# Editing a minibinder against cytokinin riboside 5'-monophosphate phosphoribohydrolase

The binder covered a mostly helical patch of its target, cytokinin riboside 5'-monophosphate phosphoribohydrolase. Small alanines lay there among a proline, an isoleucine, a glutamine and positively charged side chains, while a later stretch of the chain supplied a histidine and nearby aspartates.

Target sequence: MERSDLMIKSLAVYCGAHLGNDPIYQARAAAFGKKMAQNGIELIYGGGKYGTMGVIANAVLDNGGKVHGIITRQLYERQTALDRVEDLKIVSNMDVRKDLMMDLADGLVTLPGGIGTLEEISEAFSWMSLGNNAKPTALYNVNGFYDPLRNMLRRMHDTGFLEQSYLDAIHFAHSFDDLMKFMNHYHAPARRQYR

The starting design was a minibinder of 80 residues that met this surface mainly through its first helix.

Starting sequence: NIEELDRKLKKDYKEFINIAIKIVELEDLLIKRLKDDPGLLSDEEAEIIEKQLEILKEQLEIAYAIYMARKAENERRRRQ

Predicted starting complex, target first:
């Protein structure tokens, strides 16, 4: 079975509107964006110019890659969009933004971020368990940033609230190469009705 | 004058981010060796990379401090 015939040409990247308190977060976002561009992988993101969101978008553009922004009208009117993004879609609200980002992307990635970033990745995982997200979904686990989340998911499994197949389908990547290996070999877990 | 501050900020950012990306690339080699491919690097090659990382991290501290100072100055000027 060859790649389940999935070729990753685009990634939706969830990331923060802040830079964090350690240069490693900017460093990893920039390197990730550079790697995306070098591998011909298009960035689908929230359209903003601030935080690690701006860092990854600028890195993709600086390295000749393609960037697609999806921004809410409210945020666009507050002049938060990155001017360099030529393909910018303005949508009515955050729910439409999340739905469109997921729909357009071949895979979903989250970088370290705040509560909104956590909400976005949690929704993607929830939709996976319902059979509504067949896309490979991973967290870029910069310096163990997402280890507490991994531990929480293991707790959900150990206490009977999360099946092993979904725990196995959730990937905490240690590098761009590790993430792409996961994405290119991904098979969505089967969804069945409760008995 | 704002344009000159913006030009200097972009230069400082580029210096910082180029060093940062190099650090990430070398760290990823060490991580790949550890987790995926133990034969990727000899012990000697890994030690050389670790030594280079020490030097680059010192350079990053300086470049980051310069970038952050310029960024703060630019933000102060824009509020005027």

All structures and effects on binding described here were computed, and none was measured in a laboratory. Each candidate was made from the best design so far, called the baseline, and compared with it.

## Ala20→Gly

The binder's Ala20, in the first helix, rested against the target's Ala27. Trimming it to glycine was predicted to improve binding, and this candidate became the baseline.

Gly20 only grazed Ala27. Glycine usually costs a helix some stability, but removing the methyl group may have let the two helices settle together more comfortably.

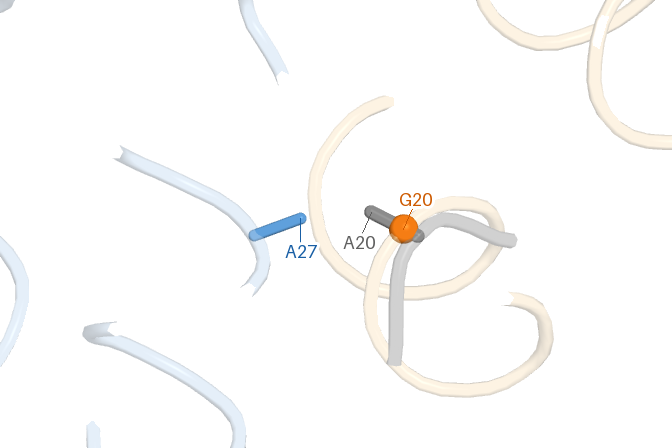
Ala20→Gly beside the target's Ala27, with the old side chain in gray, the new residue in orange and the target in blue. The close-ups each come from a single predicted structure, whose polar contacts are dashed; the discussion ignores those that don't recur across predictions.

## Gly20→Phe and Asp36→Gln

Gly20 lightly touched the target's Ala27, as Asp36, farther along the first helix, did the target's His174. The computed effect of the pair on binding was strongly negative, so the baseline stood.

No reliable bound arrangement emerged. A phenyl ring plausibly could not fit where glycine had been, although its effect was not separated from that of Gln36.

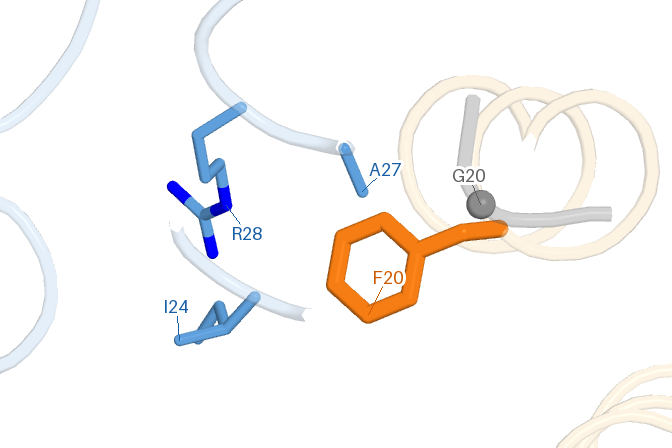
Gly20→Phe with the target's Ile24, Ala27 and Arg28.

## Asp28→Arg

The binder's Asp28 formed a salt bridge from the first helix to the target's Arg28. With arginine in its place, predicted binding was far worse, and the edit was dropped.

The binder could no longer be placed with confidence. The charge reversal probably turned an attraction into a repulsion while also adding bulk.

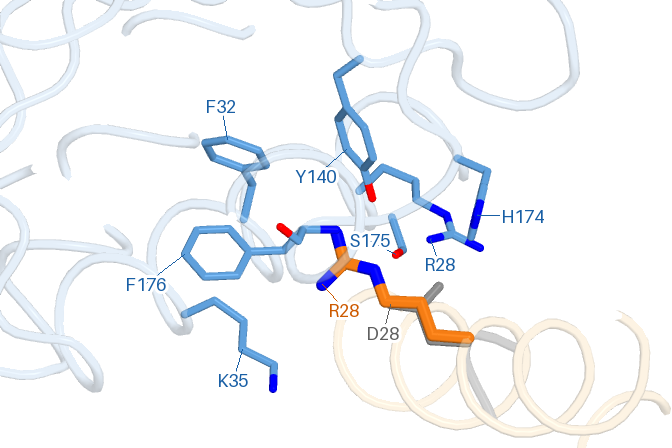
Asp28→Arg laid onto the baseline's pose, near target residues including Arg28, Tyr140 and His174.

## Glu25→Gln

Glu25, also in the first helix, made a salt bridge with the target's Lys34. With neutral glutamine, the modelled interface was about as good as the baseline's, and Glu25 stayed.

Gln25 found no lasting partner. The bridge therefore seemed dispensable, as charge pairs exposed to water often are.

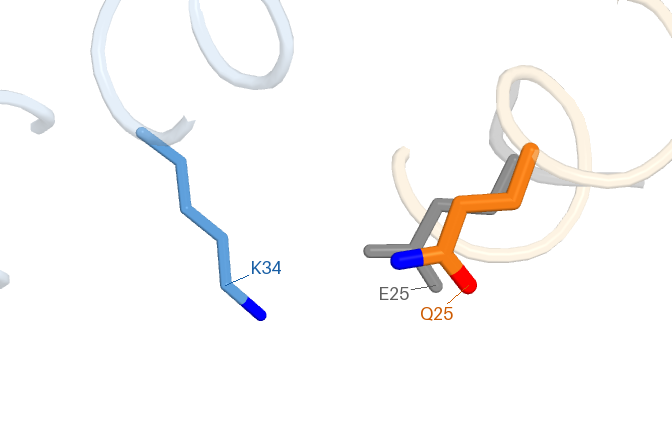
Glu25→Gln beside the target's Lys34.

## Lys71→Val

Lys71, in the binder's second helix, brushed the target's loop residue Leu19. Exchanging it for valine brought essentially no change in predicted binding, and the baseline was kept.

Val71 made no consistent contact, suggesting that there had been little to lose at this edge of the site.

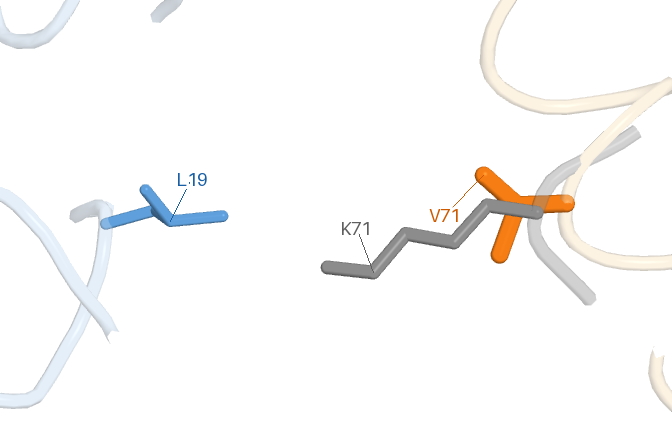
Lys71→Val near the target's Leu19.

## Val24→Ala and Lys71→Leu

Val24, in the first helix, nestled against the target's Ala27, Arg28 and Ala31, while Lys71 just reached its Leu19. The predicted effect of these edits was negative, and neither was kept.

Ala24 retained contact only with the target's Arg28, and Leu71 had no stable partner. Since position 71 had tolerated valine, lost packing against the two alanines was the likelier cause.

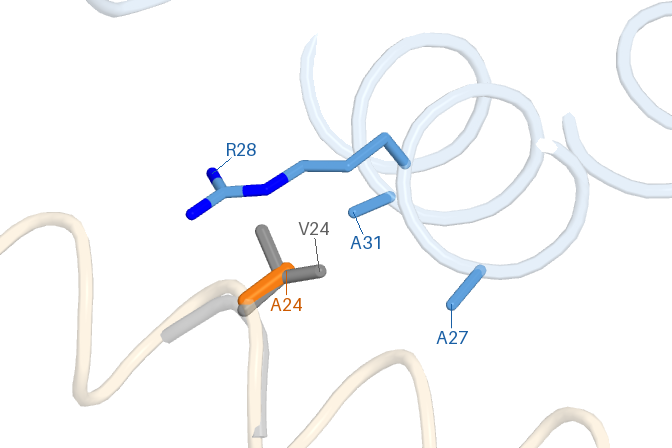
Val24→Ala facing the target's Ala27, Arg28 and Ala31.

## Ile21→Thr and Glu27→Arg

In the first helix, Ile21 lay against the target's Ala30, Ala31 and Lys34, and Glu27 formed a salt bridge with its Arg28. Under the two edits, modelled binding was much worse, so both were discarded.

Thr21 kept the alanines but lost Lys34, while Arg27 only skimmed the target's Ile24 and Arg28. Placing a positive charge beside that arginine probably hurt, though reduced nonpolar packing at position 21 may have contributed.

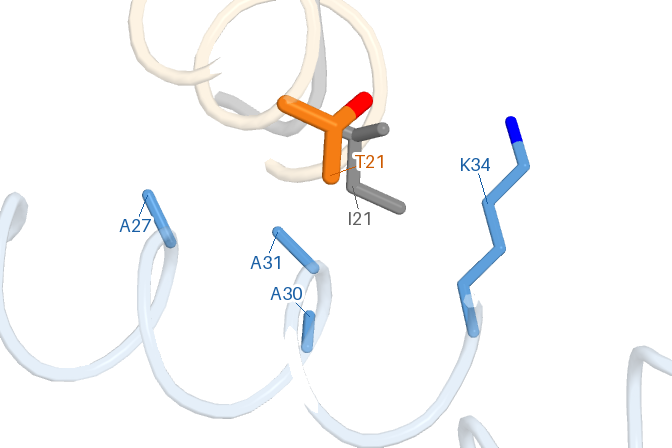
Ile21→Thr with the target's Ala27, Ala30, Ala31 and Lys34.

## Leu34→Glu and Asp36→Glu

Toward the end of the first helix, Leu34 had no regular contact with the target, and Asp36 scarcely reached its His174. The interface with two glutamates was predicted to be better than the baseline's, and both were carried forward.

Glu36 lay against His174 and hydrogen-bonded to it, despite approaching the like charge of the target's Asp178. Its extra methylene group may have supplied the necessary reach. Glu34 made no steady contact, but an indirect contribution could not be excluded.

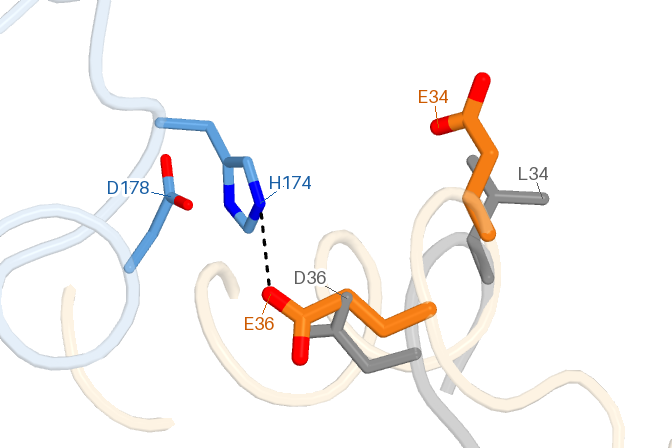
Asp36→Glu and Leu34→Glu with the target's His174 and Asp178.

## Lys35→Leu

The binder's neighbouring Lys35 leaned on the target's His174. Substituting leucine left expected binding about the same, and the lysine remained.

Leu35 also packed against His174, although Glu36 stopped doing so. The contact at position 35 apparently did not require a positive charge.

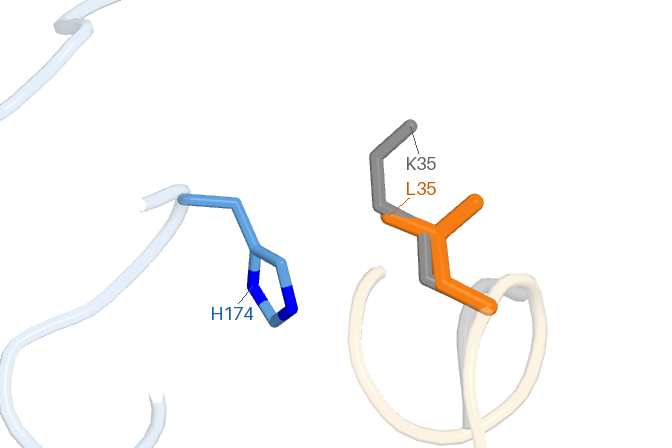
Lys35→Leu beside the target's His174.

## Ile31→Lys

Ile31, a helical turn earlier, also rested on the target's His174. The computed effect of lysine here was roughly neutral, leaving the baseline in place.

Lys31 preserved that contact but brought its charge near the target's Arg28. The binder's Asp28 gained packing against the target's Ser175, while Glu36 lost its packing on His174. These small changes may have offset one another.

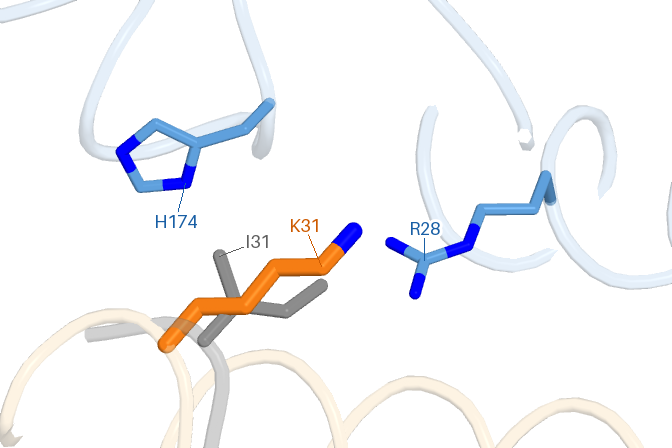
Ile31→Lys with the target's Arg28 and His174.

## Phe16→Asn, Gly20→Ile and Leu60→Val

In the first helix, Phe16 covered the target's Pro23 and Gln26, and Gly20 grazed its Ala27. Leu60 met the same proline from the second helix. With all three edits, predicted binding was far worse, and the candidate was set aside.

No trustworthy pose was found. As with phenylalanine earlier, bulk at position 20 was a reasonable suspect, but shrinking two side chains around Pro23 could also have mattered.

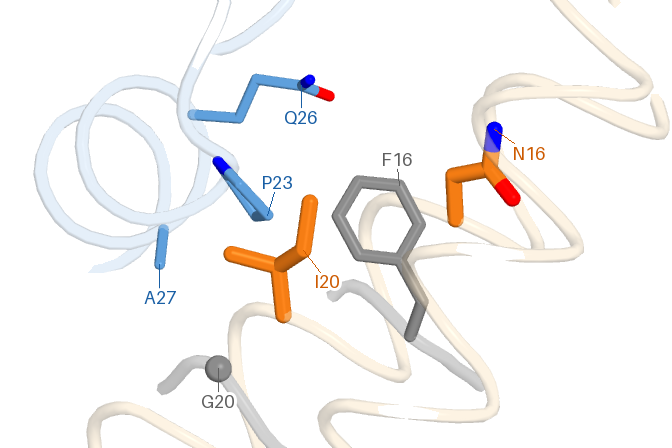
Gly20→Ile and Phe16→Asn with the target's Pro23, Gln26 and Ala27.

## Ser42→Thr and Lys57→Tyr

Neither Ser42, in a binder loop, nor Lys57, in the second helix, consistently touched the target. The edited interface was predicted to roughly equal the baseline's, so neither edit was adopted.

Thr42 still had no partner, and Tyr57 made only glancing contact with the target's Ile24, probably too little to matter.

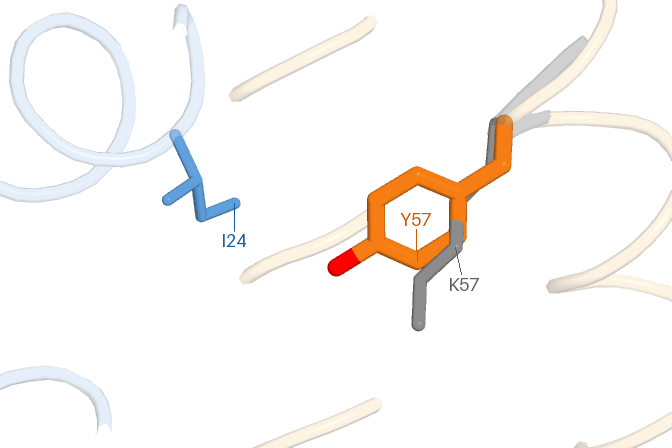
Lys57→Tyr near the target's Ile24.

## Val24→Gln

This edit changed only Val24, which sat against the target's Ala27, Arg28 and Ala31. Taking on glutamine led to a large predicted loss of binding, and valine was retained.

Gln24 kept only the arginine contact. Farther away, Glu36 lost its hold on the target's His174, and the binder's Glu61 came near the like-charged Asp22 of the target. A longer, polar side chain probably suited the alanine patch poorly and shifted the binder.

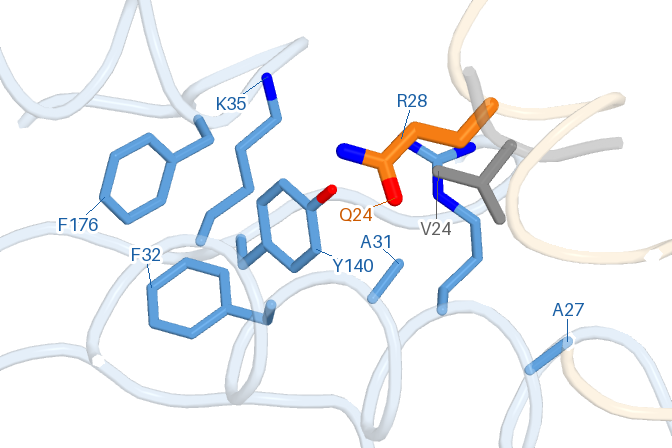
Val24→Gln among target residues including Ala27, Arg28, Ala31 and Phe32.

## Ile21→Leu and Tyr64→Gln

Ile21 touched the target's Ala30, Ala31 and Lys34. Tyr64, in the second helix, lay on the target's Pro23 and hydrogen-bonded to its Gln26. The modelled effect of the pair was about neutral, and the baseline held.

Leu21 kept both alanines and Gln64 kept the proline, but their other contacts disappeared, as did the packing of the binder's Ile17 on Gln26. The surviving nonpolar contacts may have been sufficient.

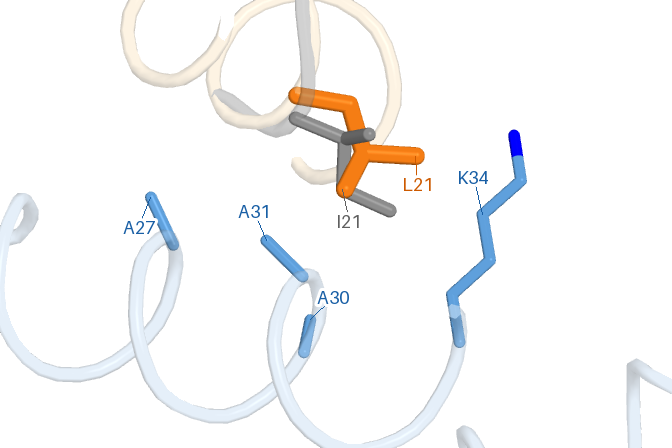
Ile21→Leu with the target's Ala27, Ala30, Ala31 and Lys34.

## Val24→Phe and Tyr64→Val

Val24 occupied the space by the target's Ala27, Arg28 and Ala31, while Tyr64 engaged its Pro23 and Gln26. Under these edits, computed binding was far worse, and both were rejected.

The candidate had no dependable placement on the target. Because position 64 had accepted glutamine, an oversized ring at position 24 seemed the likelier cause, although valine, a poor helix former, may also have hurt at 64.

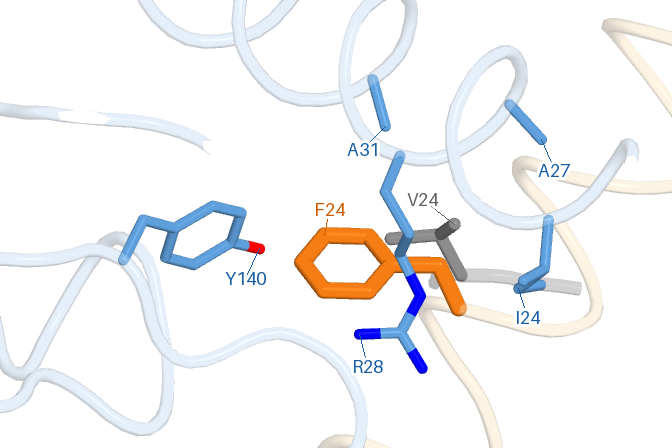
Val24→Phe with the target's Ile24, Ala27, Arg28, Ala31 and Tyr140.

## Ile23→Val, Glu27→Gln and Glu61→Leu

In the first helix, Ile23 brushed the target's Ile24, and Glu27 made its salt bridge with the target's Arg28. Glu61, in the second helix, had no steady partner. The edited interface was predicted to surpass the baseline's, and all three edits were kept.

Val23 still only brushed Ile24, Gln27 held Arg28 through a hydrogen bond, and Leu61 gained packing on the target's Pro23. The binder's Ile17 lost its contact with the target's Gln26. Adding nonpolar contact while preserving a partner for the arginine could explain the gain, but no edit was tested alone.

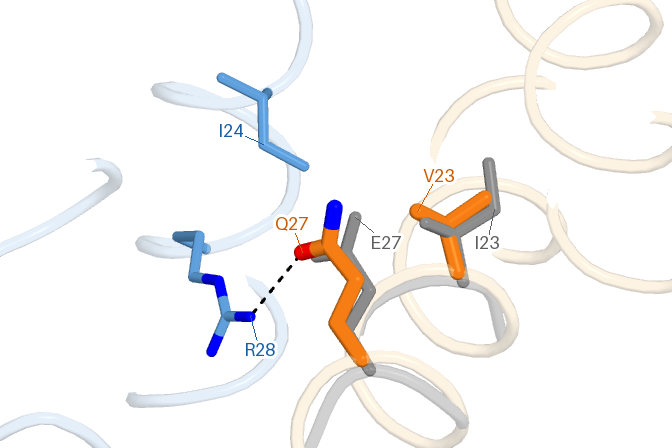
Glu27→Gln and Ile23→Val with the target's Ile24 and Arg28.

## The resulting design and what the target favored

That last candidate was the best overall, with far better predicted binding than the start. It carried Ala20→Gly, Ile23→Val, Glu27→Gln, Leu34→Glu, Asp36→Glu and Glu61→Leu.

Final sequence: NIEELDRKLKKDYKEFINIGIKVVELQDLLIKREKEDPGLLSDEEAEIIEKQLEILKEQLLIAYAIYMARKAENERRRRQ

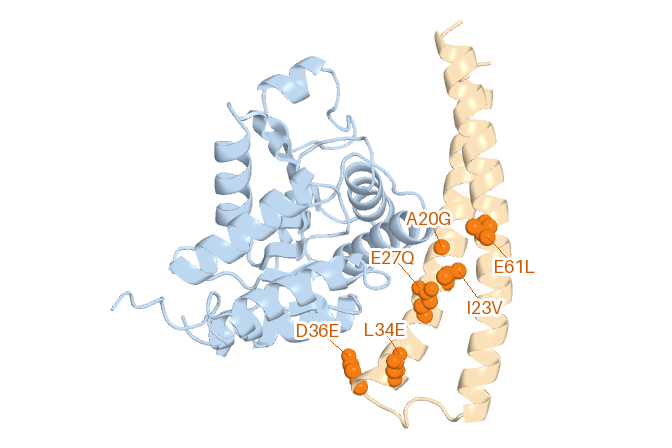
The whole final complex, with the target in pale blue, the binder in pale orange and side chains that differ from the start as orange spheres.

The predictions favored a close fit over the target's alanines: glycine at binder position 20, a medium-sized nonpolar residue at 21 and valine at 24. Beside the target's Arg28, they favored aspartate at binder position 28 and a hydrogen-bond acceptor at 27, which could be neutral.

At one end of the site, the best design surrounded the target's Pro23 with the nonpolar surfaces of Phe16, Leu61 and Tyr64. At the other, it met the target's His174 with Ile31, Lys35 and a hydrogen-bonding Glu36. Binder positions 25, 31, 35 and 71 each tolerated a single substitution.

The predictions argued against a positive charge at binder position 27 or 28, bulk at 20, and a smaller, polar or aromatic replacement for Val24. Of these warnings, those against Asp28→Arg and Val24→Gln were the firmest, because each of those edits was made alone.